Binder design against Folsomia candida cytochrome P450 4g1-like

A phenylalanine on a beta strand stood at the centre of the site on this target, a cytochrome P450 4g1-like protein from Folsomia candida, whose sequence here may be a single domain. The binder was a 79-residue minibinder. All structures and outcomes were predictions, with no binding experiment behind them.

Target sequence: MDEWKSYEKNAALPKRMKYANLLYTKWTKEELVTCQLYTILTGAVDSTDSVLCVALIQLAKFKEVQTNAYLEARRVIGLDYDNTLSIADINKLKYIEMVIKESMRRISPTPVLTRKVGEDLNLGNGFMIPKDTSVFIPLHLLHHNPELFPDPNAFIPERFLPENVEKRHLYAYQPFGGGPRNCIGKKYAMMELKFVLAKLLYKFEVISSMKNLDDLNLEYTPFTKIRGDFRIGLRQRRDI

Starting binder: VKLRARSSKGKAKKRLKEGKEMVKEILKAIGVDDEDEDEVVVYIDDDILLVIIKNKSDKDDNLFERFKEEYLKQMKKNL

Modelled complex:
């Protein structure tokens, strides 16, 4: 928030701050509204900004998916937009959660998982990994394996219906990677993403001139980051 | 560098071959040759692909980090 205001006042800002200026907009009541997402995405978890951006582009591309997510947001938030959403309310956002999960399957916030084995590790078939061995798990390949995710480049939130999740390998889906430190962060990130998407979709139709994920300039550091332009339009819904 | 490929069930031959070729291309791109004593194993357990990098030499050069950097570069090209 304060960083945004400082950027407006200082024309000599570094090149990194120019990304915020490119996304700076004001709300209007016109058919197309460009919004500033920078202040929403500056939380403690850097990877959530890439997840939100991917989800918004996919929602802009797949209008039926956006409509379903909107109807869920409308049902959960109810008549008073300004009501405080409880954790119980956020947990009712099942379809929006599936949209977020499918977005993270398509572009994972952590594209690889790396571990150093702390003790000799026997795999279930007698293959042994010695202590101090480095293991590399390419999560993008895992999330696009057609044996686990048929038609892997399609955007299908329903892959994450409970009955479909039960049929997959327990470890087929690891968008945040593993480890104990990620457990609390995963829950917080998911709640934040659901809250933001539900509130946005309740008031606005999401549109974008960026038609495909290829239009995103991605960098892996090792977390997925979006560099350069990210353009999203918000058009106020008539039934609000 | 010795590159080996194994699977837990013996039925993952196609995916194992694809994983081995991916790893071979990455090792070639970072300039690792057959004289390096390090070992890389491509392992598939129930459709989960692992790349196991065993550093045999006590070098300053970290094969694991170089492999990771190159994989991430190639991944960007495939999106």
């Amino acid at each position: 928030m304060d960083e945004w205001k400082s950027y407006e006042k200082n024309a000599a800002l570094p090149k990194r701050m120019k990304y915020a200026n490119l996304l700076y907009t004001k709300w209007t009541k016109e058919e197309l509204v460009t919004c500033q997402l920078y202040t929403i995405l500056t939380g403690a978890v850097d990877s959530t900004d890439s997840v939100l951006c991917v989800a918004l582009i996919q929602l802009a591309k797949f209008k039926e998916v956006q409509t379903n997510a909107y109807l869920e947001a409308r049902r959960v938030i109810g008549l008073d937009y300004d009501n405080t959403l409880s954790i119980a309310d956020i947990n009712k956002l099942k379809y929006i959660e599936m949209v977020i999960k499918e977005s993270m399957r398509r572009i994972s916030p952590t594209p690889v998982l790396t571990r150093k084995v702390g003790e000799d590790l026997n795999l279930g078939n007698g293959f042994m990994i010695p202590k101090d061995t480095s293991v590399f798990i390419p999560l993008h390949l895992l999330h696009h394996n057609p044996e686990l995710f048929p038609d892997p480049n399609a955007f299908i939130p329903e892959r994450f219906l409970p009955e479909n999740v039960e049929k997959r390998h327990l470890y087929a889906y690891q968008p945040f990677g593993g480890g104990p430190r990620n457990c609390i962060g995963k829950k917080y990130a998911m709640m934040e993403l659901k809250f933001v998407l539900a509130k946005l979709l309740y008031k606005f139709e999401v549109i974008s001139s960026m038609k495909n994920l290829d239009d995103l300039n991605l960098e892996y550091t090792p977390f997925t980051k979006i560099r350069g332009d990210f353009r999203i339009g918000l058009r106020q819904r008539r039934d609000i | 560098v010795k590159l080996r490929a194994r699977s837990s069930k013996g039925k993952a031959k196609k995916r194992l071959k694809e994983g081995k070729e991916m790893v071979k291309e990455i090792l070639k791109a970072i300039g690792v040759d057959d004289e390096d004593e390090d070992e890389v194993v491509v392992y598939i357990d129930d459709d989960i692909l692992l790349v196991i990098i065993k550093n045999k030499s006590d070098k300053d050069d970290n094969l694991f980090e170089r492999f990771k950097e190159e994989y991430l570069k190639q991944m960007k090209k495939n999106l």

That phenylalanine was the target's Phe136. The starting binder hydrogen-bonded to its backbone and laid its second helix over its side chain. Each step mutated the incumbent, the best design so far, and was compared with it.

Step 1 was V51A/Y71L. Binder Val51, in a loop, shared a backbone hydrogen bond with target Phe136 and touched its ring, while Tyr71 on the second helix covered target Val112, Phe136 and Pro138. The read on the pair was a probable large loss in predicted affinity. The variant could not be placed reliably and was dropped. Both replacements were smaller and may have left Phe136 poorly covered.

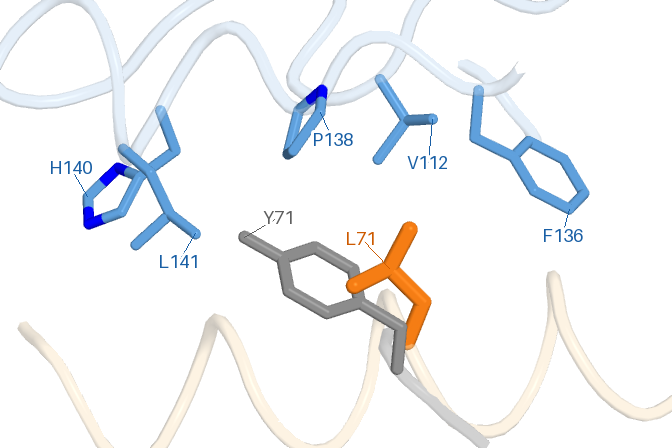
Y71L near target Val112, Phe136 and Pro138, with the old side chain in gray, the new one in orange and target residues in blue. Here and below, any dashes link polar atoms that lie close in one sampled model; the discussion ignores those that don't recur across predictions.

Step 2 was F64M. Phe64, on the binder's second helix, lay against target Thr114, Ser134, Val135 and Phe136. Here predicted binding improved, and the variant became the incumbent. Met64 touched the same residues, so the contacts alone did not explain the gain. A flexible nonpolar chain may have fitted this surface better than a rigid ring.

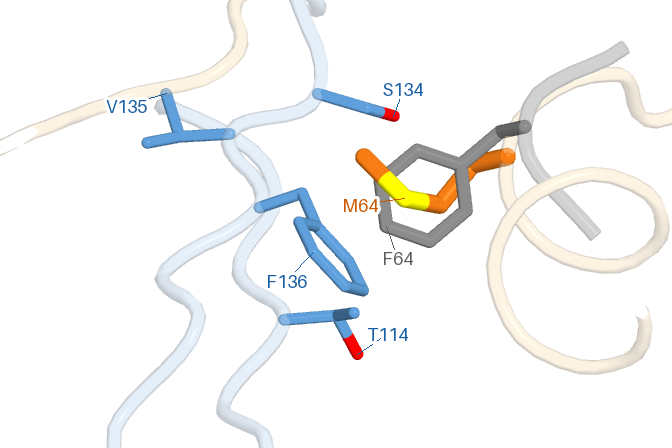
F64M beside target Thr114, Ser134, Val135 and Phe136.

Step 3 was D47L/I53L/M64G. Binder Asp47, in the loop, bonded through its backbone to target Asn145 and touched Glu147 and Leu148. Ile53, on the third strand, paired with the backbone of target Ser134, and Met64 occupied the patch just described. Predicted affinity went down, and the incumbent stayed. Both backbone bonds survived, and Leu47 reached target Leu142, His169, Tyr171 and Ala172, but binder Asp46 and Ile48 lost His169. Gly64 made no lasting contact, a plausible cost since glycine also tends to destabilize helices.

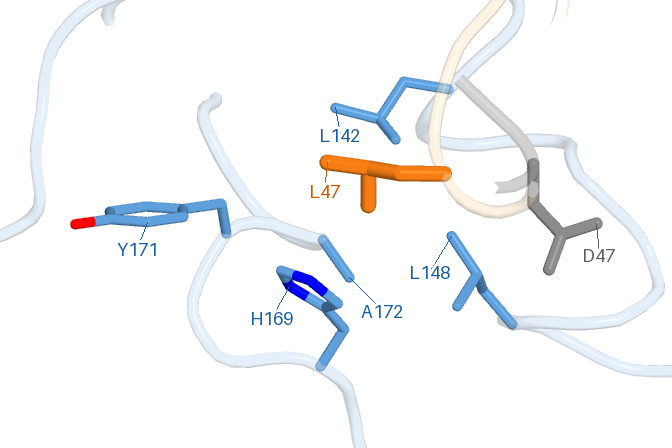
D47L near target Leu142, Leu148, His169, Tyr171 and Ala172, with the old binder overlaid on the new pose.

Step 4 was R15F/V51I. Arg15, on the binder's first helix, hydrogen-bonded to target Asn145, and Val51 sat against target Phe136. The computed verdict was that the pair weakened binding greatly, so it was discarded. Phe15 touched target Leu141 and Asn145 without the hydrogen bond, while Ile51 kept its hold on Phe136 and added Pro138. The extra nonpolar contact perhaps failed to repay the lost polar one.

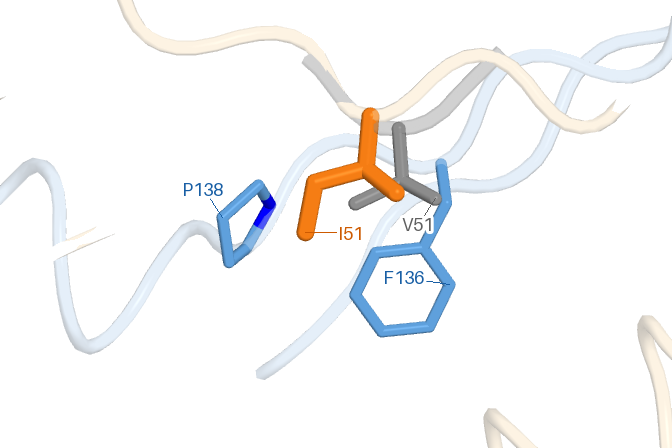
V51I beside target Phe136 and Pro138.

Step 5 was L49P. Binder Leu49, in the loop, rested on target Pro138. Modelled binding stayed about where it was, and the incumbent was retained. Pro49 touched Pro138 and also Leu142, suggesting that this part of the loop tolerated a rigid residue without profiting from it.

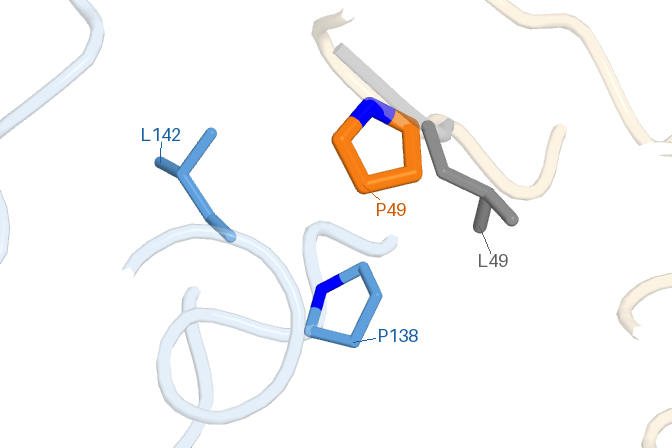
L49P beside target Pro138 and Leu142.

Step 6 was M64Y, at the binder methionine spanning target Thr114, Ser134, Val135 and Phe136. The prediction read as a large loss in affinity, and Met64 stayed. Tyr64 hydrogen-bonded to Thr114 and still touched Ser134, but lost Val135 and Phe136. The bulkier, polar-tipped ring apparently traded away nonpolar contact worth more than its new bond.

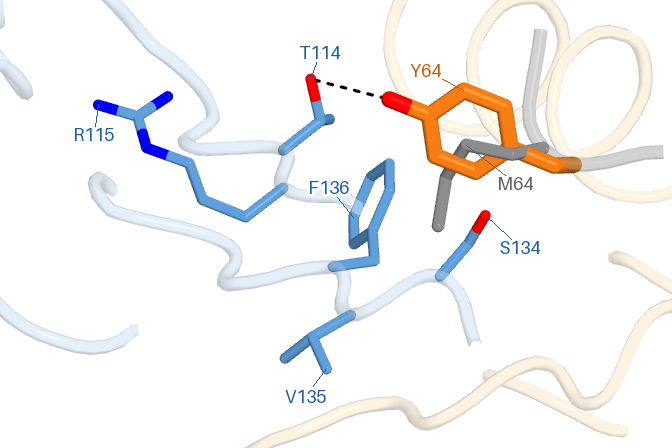
M64Y among target Thr114, Arg115, Ser134, Val135 and Phe136.

Step 7 was I52T/K56Q, both on the binder's third strand. Ile52 touched target Phe127 and Ile129, whereas Lys56 had no regular partner. With these two, computed binding improved, and both entered the incumbent. Thr52 kept Ile129 and exchanged Phe127 for Thr133, Gln56 remained free of the target, and binder Lys54 gained a hydrogen bond to the backbone of target Lys131. Threonine suits strands and may have let this one settle, though neither mutation was tested alone.

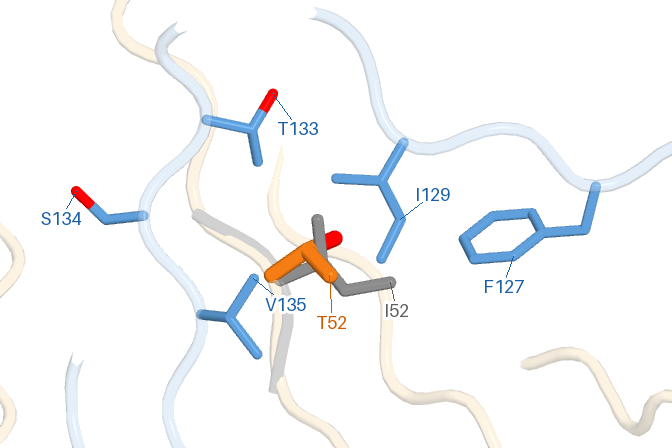
I52T near target Phe127, Ile129, Thr133, Ser134 and Val135.

Step 8 was V51P/K54H/N62D. Binder Val51 paired with target Phe136, Lys54 bonded to the backbone of target Lys131 and touched Thr133, and Asn62 lay in a loop without a consistent contact. Predicted affinity fell steeply, and the incumbent stood. No dependable complex emerged. Proline has no backbone NH and may have disrupted the pairing with Phe136, while the shorter histidine might not have reached Lys131.

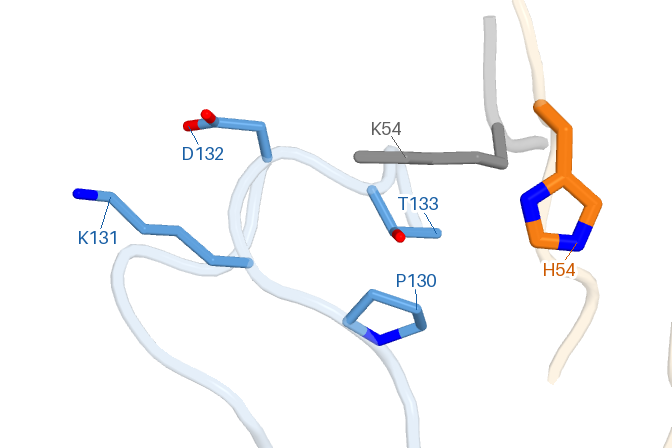
K54H near target Pro130, Lys131, Asp132 and Thr133, with the variant overlaid on the earlier design's pose.

Step 9 was R6Y/M75E/K76D. Arg6, on the binder's first strand, lay against target Phe127. On the second helix, Met75 touched target Pro111, His140 and Tyr220, and Lys76 also touched Tyr220. The expectation was that the set weakened binding severely, and it was set aside. Its position on the target was uncertain. Adjacent carboxylates probably suited this largely nonpolar patch poorly, although R6Y may have contributed.

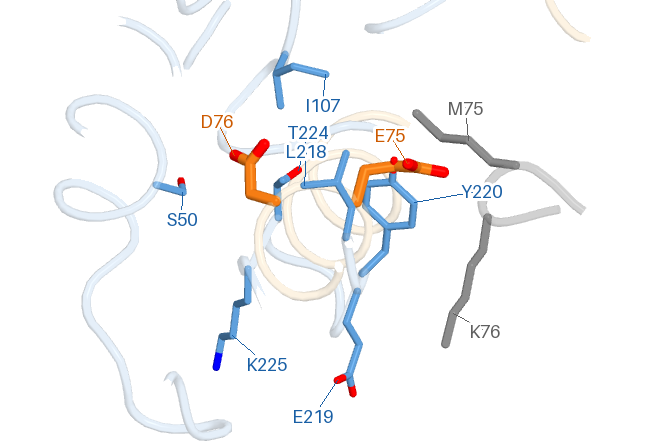
M75E/K76D near target Ile107, Leu218, Glu219 and Tyr220, with the variant overlaid on the earlier design's pose.

Step 10 was D47R/L49V/L50H, all in the binder's loop. Asp47 met target Asn145 and Leu148, Leu49 touched target Pro138, and Leu50 touched target Ile137. Modelled binding dropped sharply, and nothing was carried forward. The variant found no well-defined placement. A polar histidine against Ile137 was one possible cause, and a positive charge in place of a negative one was another.

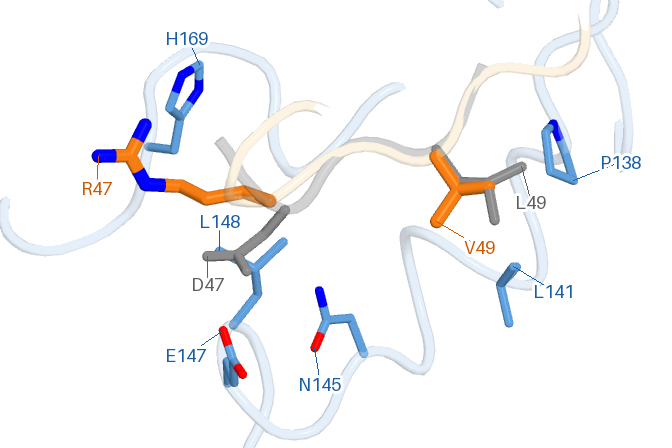
D47R/L49V near target Pro138, Leu141, Asn145, Glu147, Leu148 and His169.

Step 11 was V41F/I53L/K68L. Val41, on the binder's second strand, touched target Phe127, Ile53 paired with target Ser134, and Lys68 on the second helix lay across target Val112 and Phe136. The read was a probable heavy loss in predicted affinity, leaving the incumbent in place. The complex was too uncertain to interpret. Leu53 had kept its backbone bond in step 3, so crowding by Phe41 or the loss of lysine's long reach seemed likelier causes.

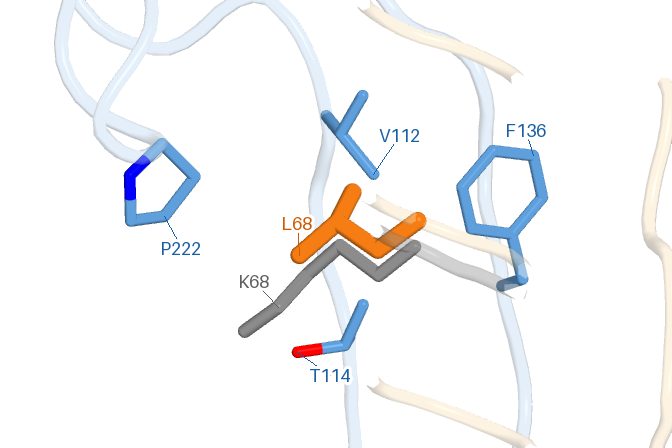
K68L near target Val112, Thr114, Phe136 and Pro222.

Step 12 was V51P alone, at the binder valine that paired with and touched target Phe136. In this case predicted binding suffered badly, and Val51 stayed. Again no reliable complex formed. Proline was thus enough to upset this design, probably because it could not sustain the strand pairing while position 51 faced Phe136.

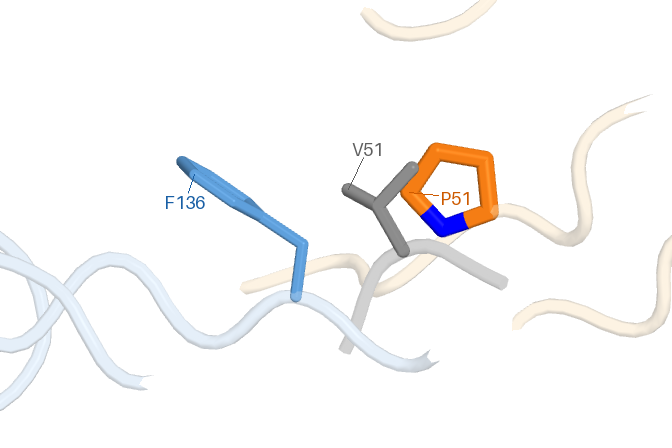
V51P beside target Phe136, with the variant overlaid on the earlier design's pose.

Step 13 was V51P/K54H/N55M. Binder Val51 still paired with target Phe136, Lys54 met target Lys131 and Thr133, and Asn55 on the third strand had no settled partner. Predicted affinity went up, and the variant became the incumbent. The pose shifted as the strand slid by two residues, so that binder Ile53 paired with target Phe136 and Met55 with Ser134. Pro51 moved onto target Leu141, and His54 lay against Phe127, Ile129 and Val135.

Around the strand, binder Arg15 gained a salt bridge to target Glu147 and Leu50 reached Leu142. Binder Leu49 left Pro138 and took over Asp47's contacts with Asn145 and Leu148. Proline was presumably tolerated because it no longer had to pair with Phe136. Comparison with step 8 suggested that Met55 enabled the shift, but that variant also carried N62D, and N55M was never tried alone.

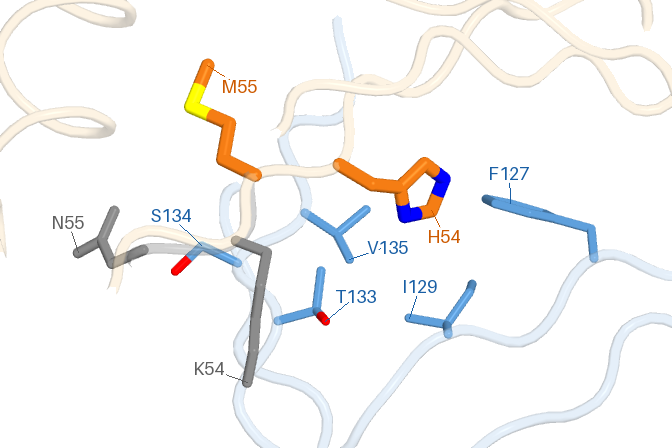
K54H/N55M near target Phe127, Ile129, Thr133, Ser134 and Val135, with the old binder overlaid on the new pose.

Step 14 was Q56F/M64F/L72I. Binder Gln56 now touched target Pro130, Met64 held its usual patch, and Leu72 on the second helix touched target Val112 and Tyr220. The computed answer was that the set weakened binding greatly, and it was rejected. Phe56 added target Phe127 and Thr133, Phe64 kept methionine's partners, and binder Asp61 gained a salt bridge to target Lys116. However, binder Ile72 and Lys68 lost Val112, and Lys76 lost its side-on contact with Leu218, suggesting a less well seated helix.

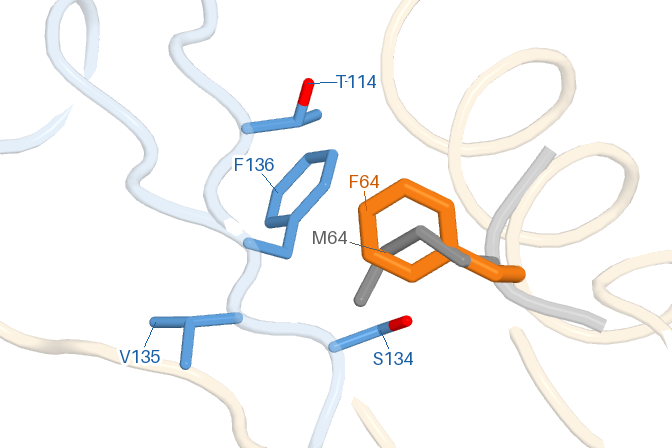
M64F beside target Thr114, Ser134, Val135 and Phe136.

Step 15 was R6K/Y71D/L79M. Binder Arg6 touched target Phe127, Tyr71 covered target Val112, Phe136 and Pro138, and the terminal Leu79 touched target Ile107. Modelled binding went far down, and the incumbent remained. The variant had no trustworthy placement. Y71D was the likeliest cause, since it put a short, charged side chain on a nonpolar surface, while the other mutations were conservative.

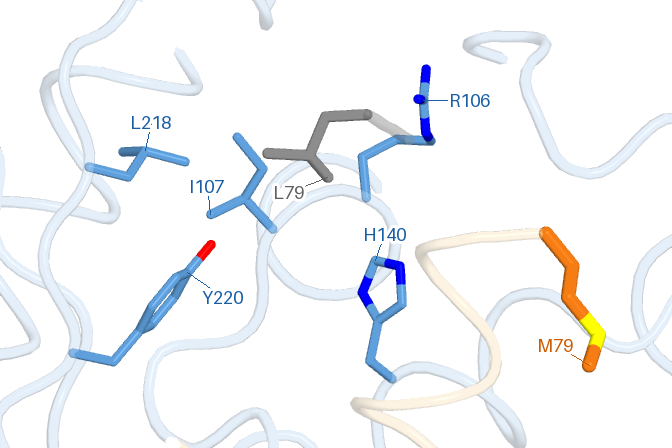
L79M near target Arg106, Ile107, His140, Leu218 and Tyr220, with the variant overlaid on the earlier design's pose.

Step 16 was R15N/Y43F. Binder Arg15 formed the salt bridge with target Glu147, and Tyr43 on the second strand touched target Leu123 and Phe127. The read was a probable large loss in predicted affinity, and neither mutation was kept. Asn15 fell out of contact, while Phe43 retained tyrosine's partners. The missing salt bridge was the most visible explanation, though the lost hydroxyl may also have mattered.

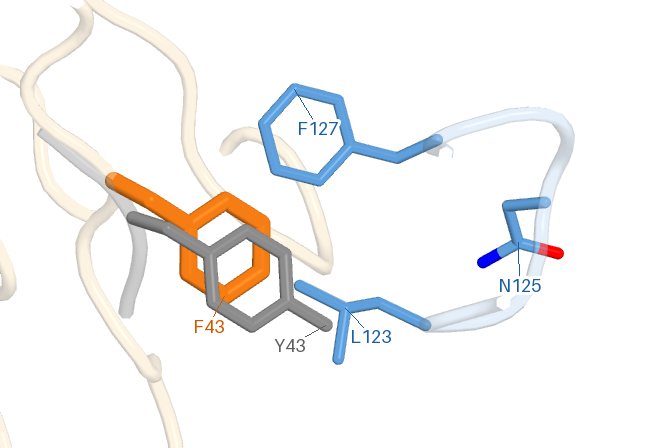
Y43F near target Leu123, Asn125 and Phe127.

Step 17 was Y43F/I48L/L50E. Binder Tyr43 lay on target Leu123 and Phe127, while in the loop Ile48 touched target His169 and Tyr171, and Leu50 touched target Pro138 and Leu142. Here predicted binding suffered heavily, and the incumbent held. Phe43 kept its contacts, Leu48 exchanged Tyr171 for Ala172, and Glu50 left Pro138 to lie by Leu141 and Leu142 and hydrogen-bond to Asn145. Binder Arg15 lost its salt bridge to Glu147. The new charge among leucines may have displaced the loop, although Y43F, shared with step 16, could not be excluded.

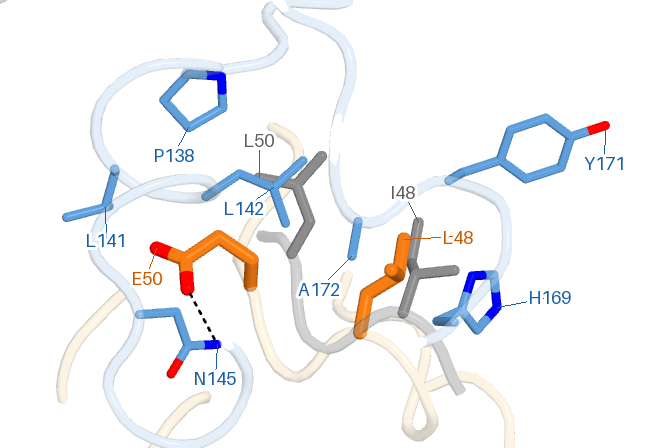
I48L/L50E near target Pro138, Leu141, Leu142, Asn145, His169, Tyr171 and Ala172.

The best design overall came from step 13 and carried V51P/I52T/K54H/N55M/K56Q/F64M. It was predicted to bind far better than the starting binder, with a confidently modelled interface.

Final binder: VKLRARSSKGKAKKRLKEGKEMVKEILKAIGVDDEDEDEVVVYIDDDILLPTIHMQSDKDDNLMERFKEEYLKQMKKNL

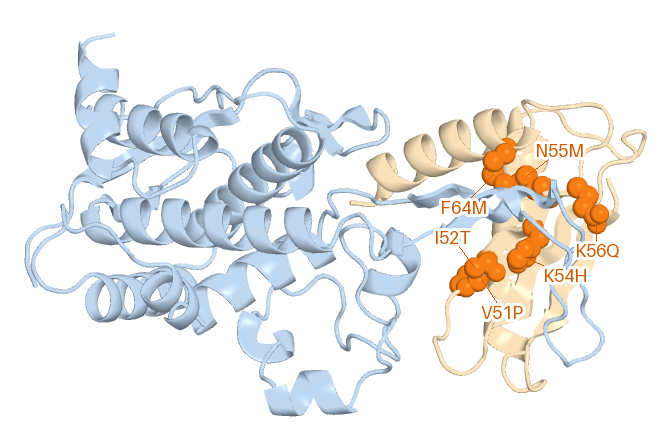
The whole final complex, with the target in pale blue, the binder in pale orange and side chains that differ from the start as orange spheres.

The predictions favored a binder that paired a strand with the backbone of target Ser134 and Phe136, finally through positions 55 and 53, and covered the neighbouring nonpolar surface with a helix. On that helix they preferred flexible methionine at 64 to phenylalanine or tyrosine. The best design also kept Phe67, Lys68 and Tyr71 over target Phe136, and Leu72, Met75 and Lys76 against target Tyr220. At the flanks it used Arg6, Val41, Tyr43 and His54 around target Phe127, nonpolar Ile48 and Leu50 in the loop, and a long, positive Arg15 opposite target Glu147.

The predictions disfavored proline at a position still needed for strand pairing. They also went against variants with smaller residues at binder position 71, acids at 50, 71, 75 or 76, or no arginine at 15, though that evidence came from combined mutations. An added hydrogen bond or salt bridge did not rescue designs that gave up nonpolar contact around target Val112, Phe136 and Pro138.